Nanobody variants against a Cystobacterineae serine/threonine protein kinase

Target, a serine/threonine protein kinase from Cystobacterineae (possibly a single domain): MFVGESAWVVLDANQTSTSPVTLYEGNIESILEEDLGLLEAPARLYGRVWTSGPQAIIRYYSAQPMNGGDQVPICAVARLGLGQLRKRPESKPGTAIVDSPHAGVYIVNEFR

Starting nanobody, numbered sequentially along the chain: EVQLVESGGGLVQAGGSLRLSCVASGIGASVNSMAWYRQPPGNERDWVATISSRGTYYADSVKGRFTVSRDNAKNTLYLQMNSLEPEDTATYYCWDLKQDIWGQGTLVTVSS

Here is the predicted structure of the unmutated complex.
Amino acid sequence: MFVGESAWVVLDANQTSTSPVTLYEGNIESILEEDLGLLEAPARLYGRVWTSGPQAIIRYYSAQPMNGGDQVPICAVARLGLGQLRKRPESKPGTAIVDSPHAGVYIVNEFR
Amino acid sequence: EVQLVESGGGLVQAGGSLRLSCVASGIGASVNSMAWYRQPPGNERDWVATISSRGTYYADSVKGRFTVSRDNAKNTLYLQMNSLEPEDTATYYCWDLKQDIWGQGTLVTVSS
Repeated sequence: MFVGESAWVVLDANQTSTSPVTLYEGNIESILEEDLGLLEAPARLYGRVWTSGPQAIIRYYSAQPMNGGDQVPICAVARLGLGQLRKRPESKPGTAIVDSPHAGVYIVNEFR
Repeated sequence: EVQLVESGGGLVQAGGSLRLSCVASGIGASVNSMAWYRQPPGNERDWVATISSRGTYYADSVKGRFTVSRDNAKNTLYLQMNSLEPEDTATYYCWDLKQDIWGQGTLVTVSS
């Protein structure tokens, strides 16, 4: 996986047709809308959501290839334009209500 | 270097229509993974529509009225806006997911 590779994802596999979408703190499964390097759509990405800040933070750590092989480790983040998944002000603690059900996923070096 | 230029904005009466264009130029330019955003006066930039290799997606507030399309031969993304309402007044931006770049925006004003 190369840093800078990117693709659209559906943020939450359980909320594919809604806008806005409510993200919950903790684990999330996203679905590729486009190939991400060698990972073919609609592969699932496994990640975690953090909701404590003014933006939702999503980090992805593994993906399930479409061919049924072993999960592949990845290091990726979700972003929209301006680098942000802004929360609506009505978001309750532990949640992030975001307008777009889609975001870009981007391969990065490390989370730290 | 890829650049995005929006055009087609202007003043229109409620119920009217406009078509916006976003032309991508430069080496490696494409319109495969794009989104439209809008920024109403005094507000944050909001998601409007997404076009990916697998489909098109719309914010609930514009479904049935707006249509995103592209012409790959011209590297041009379009936003057809029908049945415009005063609440659609905003600066409209295209965003390239792969390059993480924005156009300069084009202003749409919908009068009552």

All structures and outcomes reported here came from computed predictions, and no affinity was measured.

1. Changing the binder's arginine 54 to tryptophan, tyrosine 57 to asparagine and tryptophan 95 to methionine gave a variant that scored below the starting design, which remained the incumbent. Arg54 and Tyr57 had contacted target Glu33, and Trp95 had rested against target Trp8, Leu80 and Gly81. The variant could not be placed reliably, so its contacts were unknown.

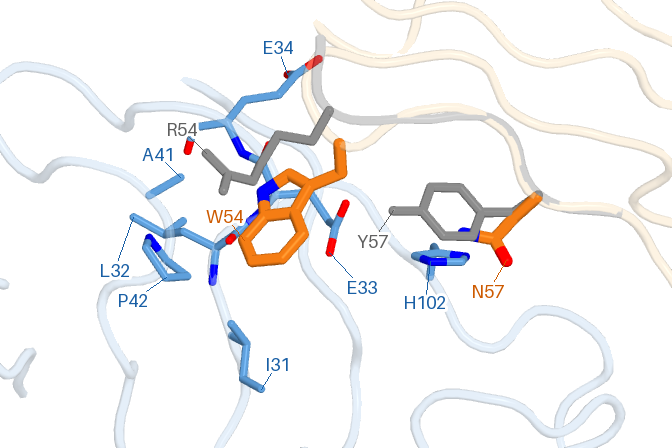
Arginine 54 to tryptophan and tyrosine 57 to asparagine, overlaid on the earlier pose near target Glu33 and His102, with old side chains gray, new ones orange and target residues blue. Here and below, any dashes link polar atoms that lie close in one sampled model; some don't hold up in repeat predictions, and the text doesn't count them.

2. Serine 33 to tyrosine with serine 53 to alanine was predicted to bind far worse. Both serines had hydrogen-bonded to target Glu34, and no dependable complex emerged. Since alanine could retain the backbone bond made by Ser53, the bulky tyrosine seemed the likelier cause.

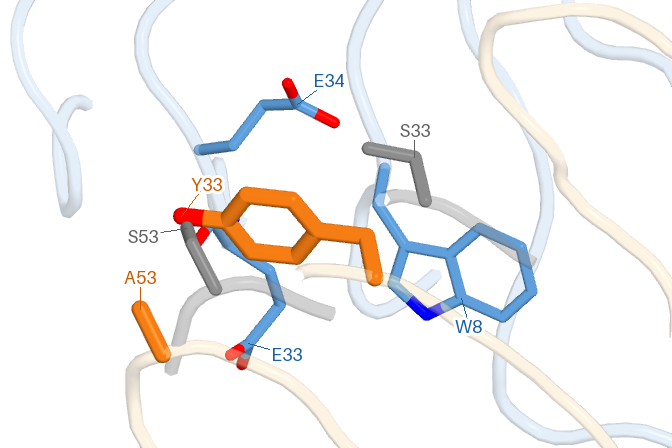
Serine 33 to tyrosine and serine 53 to alanine, beside target Trp8, Glu33 and Glu34.

3. Serine 33 to tyrosine with tyrosine 57 to asparagine greatly underperformed in silico. The binding geometry was uncertain, but the ring that had met target Glu33 and His102 was gone. Two large losses sharing Tyr33 suggested little room at that binder position.

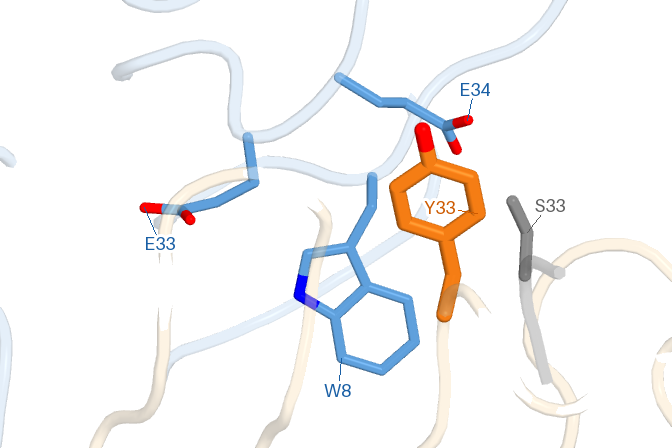
Serine 33 to tyrosine, near target Trp8, Glu33 and Glu34.

4. Together, threonine 50 to isoleucine, tyrosine 57 to serine, leucine 97 to lysine and lysine 98 to arginine scored below the incumbent. Lys97 took over the salt bridge to target Glu34 from position 98, and Ile50 reached target His102. However, Ser57 lacked the hydrogen bond to target Glu33, and bonds to target Arg79 and Arg86 disappeared elsewhere, perhaps outweighing the gains.

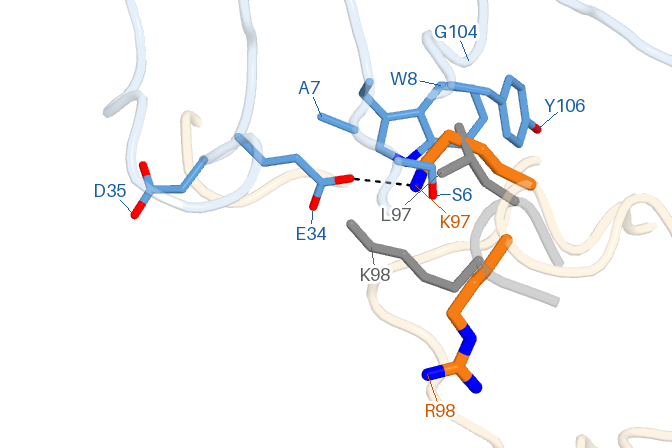
Leucine 97 to lysine and lysine 98 to arginine, near target Ser6, Trp8 and Glu34.

5. Isoleucine 51 to proline, arginine 54 to glutamine and tyrosine 57 to valine were jointly predicted to improve binding, and this variant became the incumbent. Neither Pro51 nor Gln54 held a consistent contact. Val57 met target Pro101 instead of Glu33 and His102. Binder Ser53 gained a hydrogen bond to target Glu33, while binder Ser33 lost its bond to target Glu34. These contacts did not clearly explain the gain.

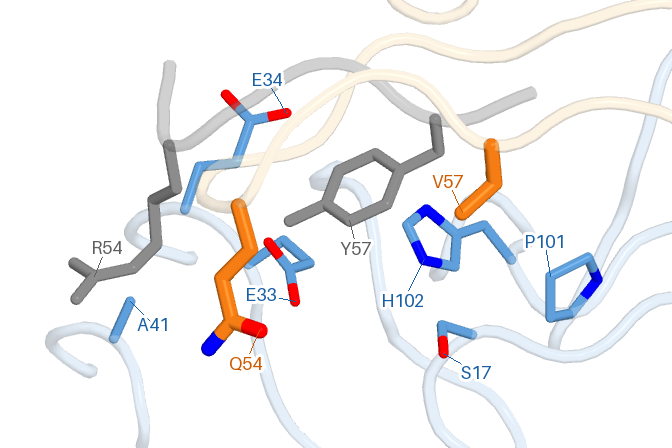
Tyrosine 57 to valine and arginine 54 to glutamine, near target Glu33, Pro101 and His102.

6. The combination of serine 33 to arginine, serine 52 to lysine, leucine 97 to histidine and lysine 98 to glutamate scored far below the incumbent. Its placement was unresolved. Leu97 had nestled among target Ser6, Ala7, Trp8 and Gly104, and Lys98 had paired with target Glu34. Polarity at 97, reversed charge at 98 and bulk at 33 were all plausible costs.

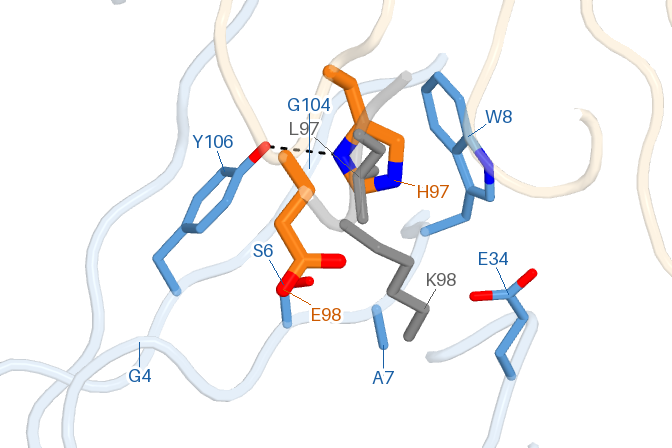
Leucine 97 to histidine and lysine 98 to glutamate, beside target Ser6, Trp8 and Glu34.

7. With glutamine 54 to arginine, valine 57 to tyrosine and lysine 98 to valine, the binder underperformed in silico. Arg54 and Tyr57 recovered their contacts with target Glu33. Val98, however, lost the salt bridge to target Glu34 and the hydrogen bond to target Ser6, and the framework loosened around target Arg86, possibly offsetting that recovery.

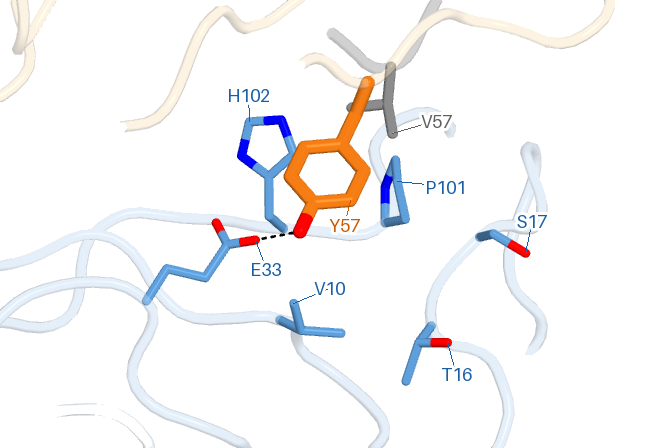
Valine 57 to tyrosine, near target Glu33, Pro101 and His102.

8. Tyrosine 58 to lysine with leucine 97 to aspartate was predicted to impair binding severely. No reliable arrangement was found. Tyr58 had only grazed target Ser19, so suspicion fell on Asp97, whose charge would be costly to bury against target Trp8.

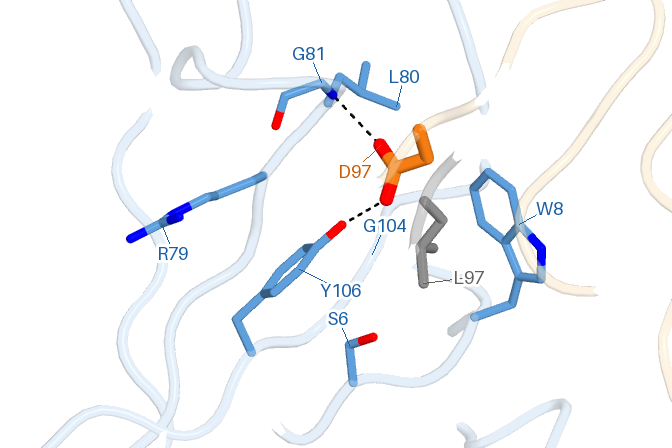
Leucine 97 to aspartate, among target Ser6, Trp8, Gly104 and Tyr106.

9. Glutamine 54 to arginine, valine 57 to tyrosine, tryptophan 95 to tyrosine and lysine 98 to valine together scored far above the incumbent and were carried forward. Only Tyr95 distinguished this design from variant 7, making it decisive in this background. It kept a ring against target Trp8 and Leu80 and added hydrogen bonds to target Tyr106 and the Gly81 backbone, so a smaller aromatic with a hydroxyl apparently suited the site. The binder shifted, with Arg54 forming a salt bridge to target Glu33 and framework Tyr37 engaging target Leu80 and Ser100.

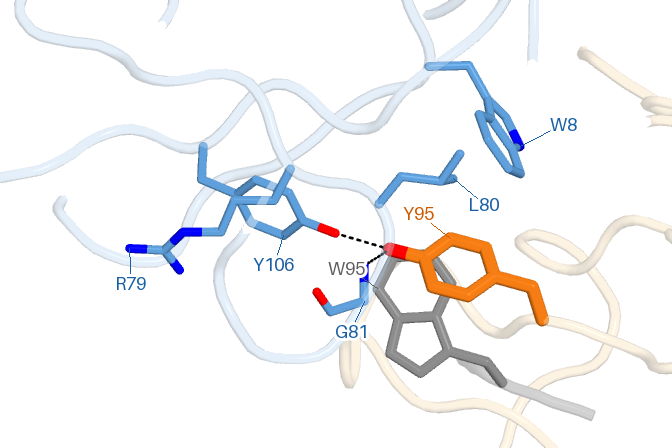
Tryptophan 95 to tyrosine, beside target Trp8, Leu80, Gly81 and Tyr106.

10. A variant carrying tyrosine 57 to valine and aspartate 100 to glutamate was predicted to bind worse. Val57 lost the hydrogen bond to target Glu33, as did binder Ser52 and Ser53. Glu100 formed a salt bridge with target Arg79 but gave up aspartate's bonds to the target backbone at Gly81, Leu82 and Gly83, perhaps being too long for that loop. Either substitution could have been responsible.

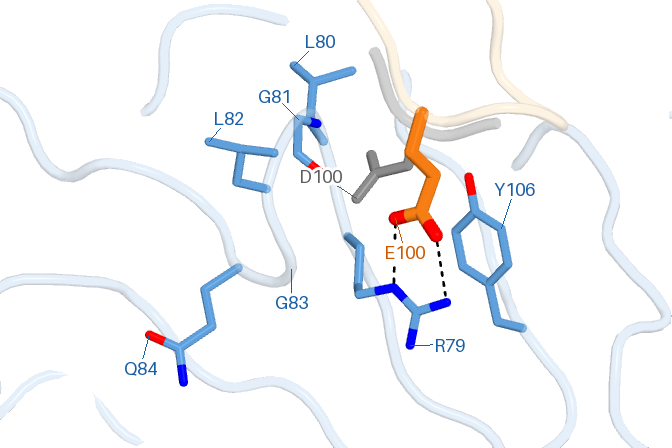
Aspartate 100 to glutamate, near target Arg79, Gly81 and Gly83.

11. Serine 52 to histidine, on its own, scored below the incumbent. His52 kept the hydrogen bond to target Glu33 and added contacts with target Trp8 and His102, but binder Thr50 and Ser53 lost their bonds to target His102 and Glu33, respectively. The ring probably crowded a polar network that serine had fitted.

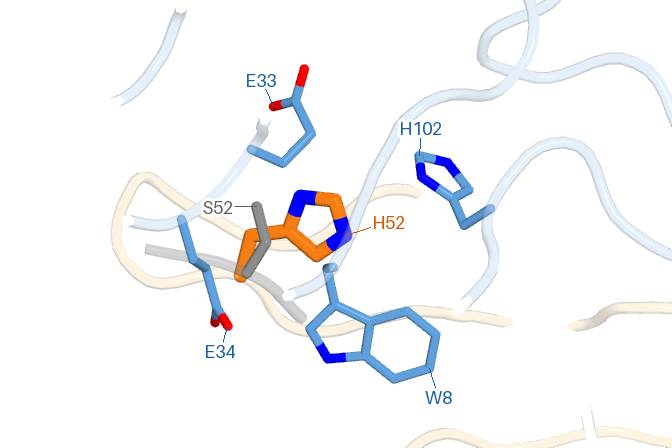
Serine 52 to histidine, among target Trp8, Glu33 and His102.

12. Leucine 97 to tyrosine with aspartate 100 to serine outperformed the incumbent in silico and replaced it. Tyr97 occupied leucine's site at target Ala7, Trp8 and Gly104, reached target Ser6 and retained its backbone bond to target Tyr106. Binder Ser100 exchanged the bonds to the target loop for one to Tyr106. This comparison alone did not separate the two effects.

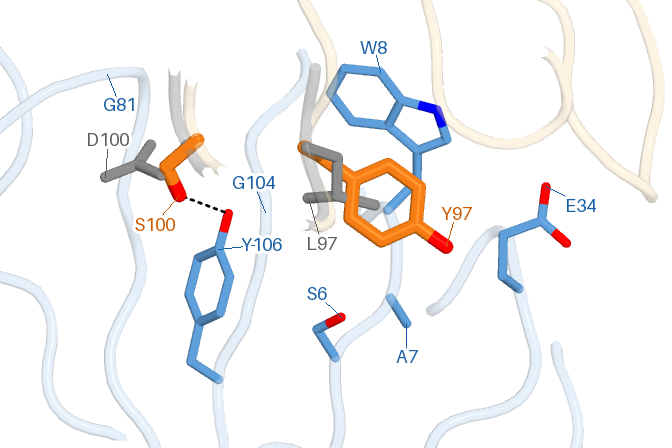
Leucine 97 to tyrosine and aspartate 100 to serine, near target Ser6, Trp8 and Tyr106.

13. Pairing serine 52 to alanine with tyrosine 97 to tryptophan was predicted to impair binding greatly. The complex could not be modelled with confidence. Alanine lacked the hydroxyl that had bonded to target Glu33, and tryptophan may have been too large for the site by target Ala7 and Trp8.

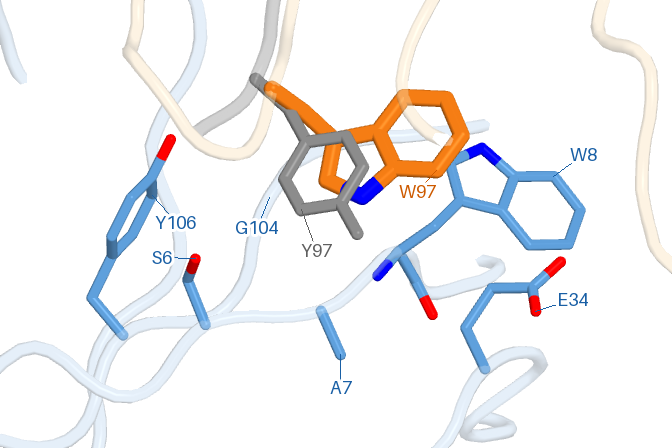
Tyrosine 97 to tryptophan, beside target Ser6, Ala7 and Trp8.

14. Arginine 54 to methionine with tyrosine 95 to glycine scored far below the incumbent. Met54 still lay against target Glu33, Ala41 and Pro42, with a backbone hydrogen bond in place of the salt bridge. Gly95 left no ring to cover target Trp8 and Leu80, and binder Tyr37 lost its hold on target Leu80 and Ser100. Both the missing charge and the missing ring may have mattered.

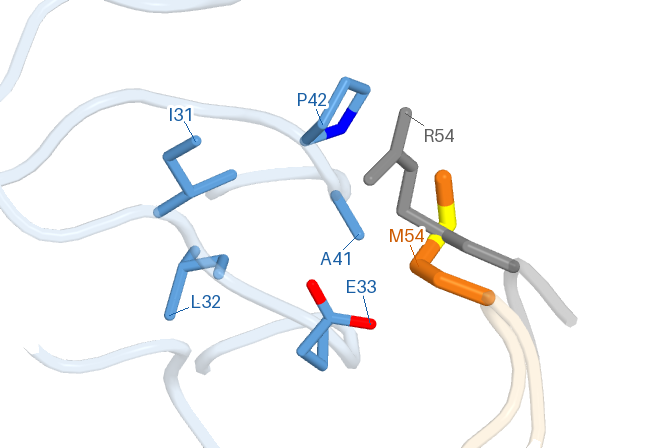
Arginine 54 to methionine, near target Glu33, Ala41 and Pro42.

15. The single substitution of serine 100 to aspartate was predicted to improve binding, giving a new incumbent. Asp100 again lay against target Arg79, Gly81 and Tyr106 and hydrogen-bonded to the backbone of target Gly81 and Gly83. Its short carboxylate appeared well matched to this loop. The design differed from variant 9 only by Tyr97, which showed that tyrosine was also favored over leucine there.

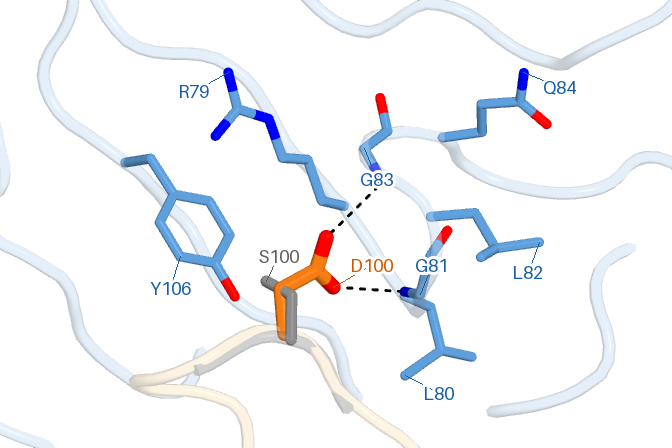
Serine 100 to aspartate, beside target Arg79, Gly81, Gly83 and Tyr106.

16. With threonine 50 to glutamate and tyrosine 57 to tryptophan, the binder underperformed by a wide margin in silico. Both new residues kept hydrogen bonds to the target, but Glu50 brought negative charge close to target Glu33, which lost its hydrogen bond with binder Ser52 and its salt bridge with binder Arg54. Repulsion was a plausible cause, although the bulk of Trp57 could have contributed.

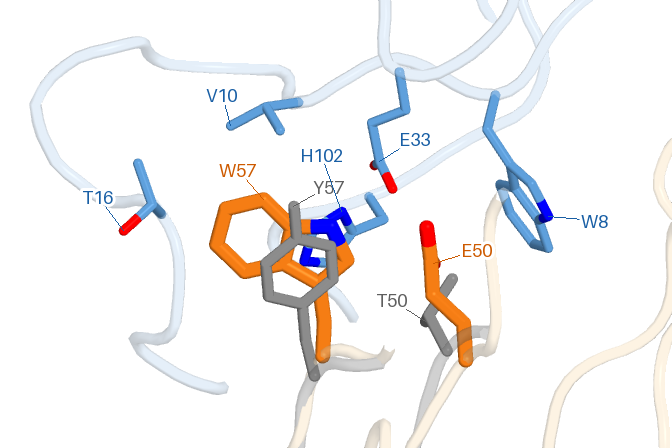
Threonine 50 to glutamate and tyrosine 57 to tryptophan, near target Thr16, Glu33 and His102.

Variant 15 was the best overall, with a confidently modelled interface, and was predicted to bind far better than the start. It carried isoleucine 51 to proline, tryptophan 95 to tyrosine, leucine 97 to tyrosine and lysine 98 to valine. The effects of Pro51 and Val98 were never isolated.

Final sequence: EVQLVESGGGLVQAGGSLRLSCVASGIGASVNSMAWYRQPPGNERDWVATPSSRGTYYADSVKGRFTVSRDNAKNTLYLQMNSLEPEDTATYYCYDYVQDIWGQGTLVTVSS

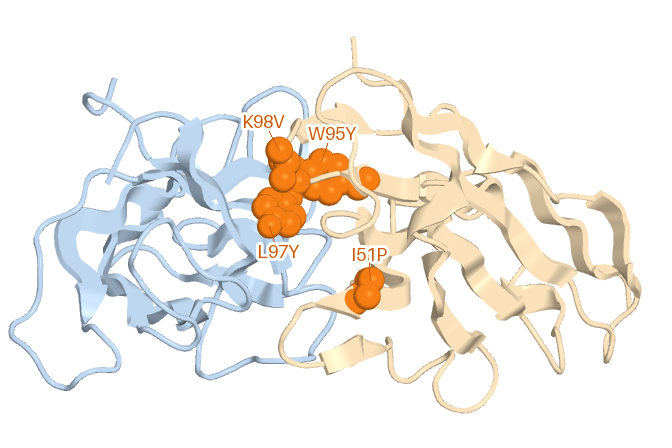
The final complex, with the target pale blue, the binder pale orange and side chains that differ from the start as orange spheres.

In CDR3, the predictions favored tyrosines at 95 and 97 against target Trp8 and nearby strand residues, and aspartate at 100 to bond with the backbone of target Gly81 and Gly83. In CDR2, they favored small hydroxyl side chains at 50, 52 and 53, arginine at 54 and tyrosine at 57, gathered around target Glu33, Glu34 and His102. Framework Tyr37 and Trp47 added aromatic contact around target Ser100, while binder Glu44 and Asp46 paired with target Arg86 and Arg88.

The predictions disfavored histidine at binder position 52 and, relative to aspartate, serine at 100. On the weaker evidence of combined substitutions, they also argued against bulk at 33, negative charge at 50 or 97, tryptophan at 97, glutamate at 100 and removal of the ring at 95.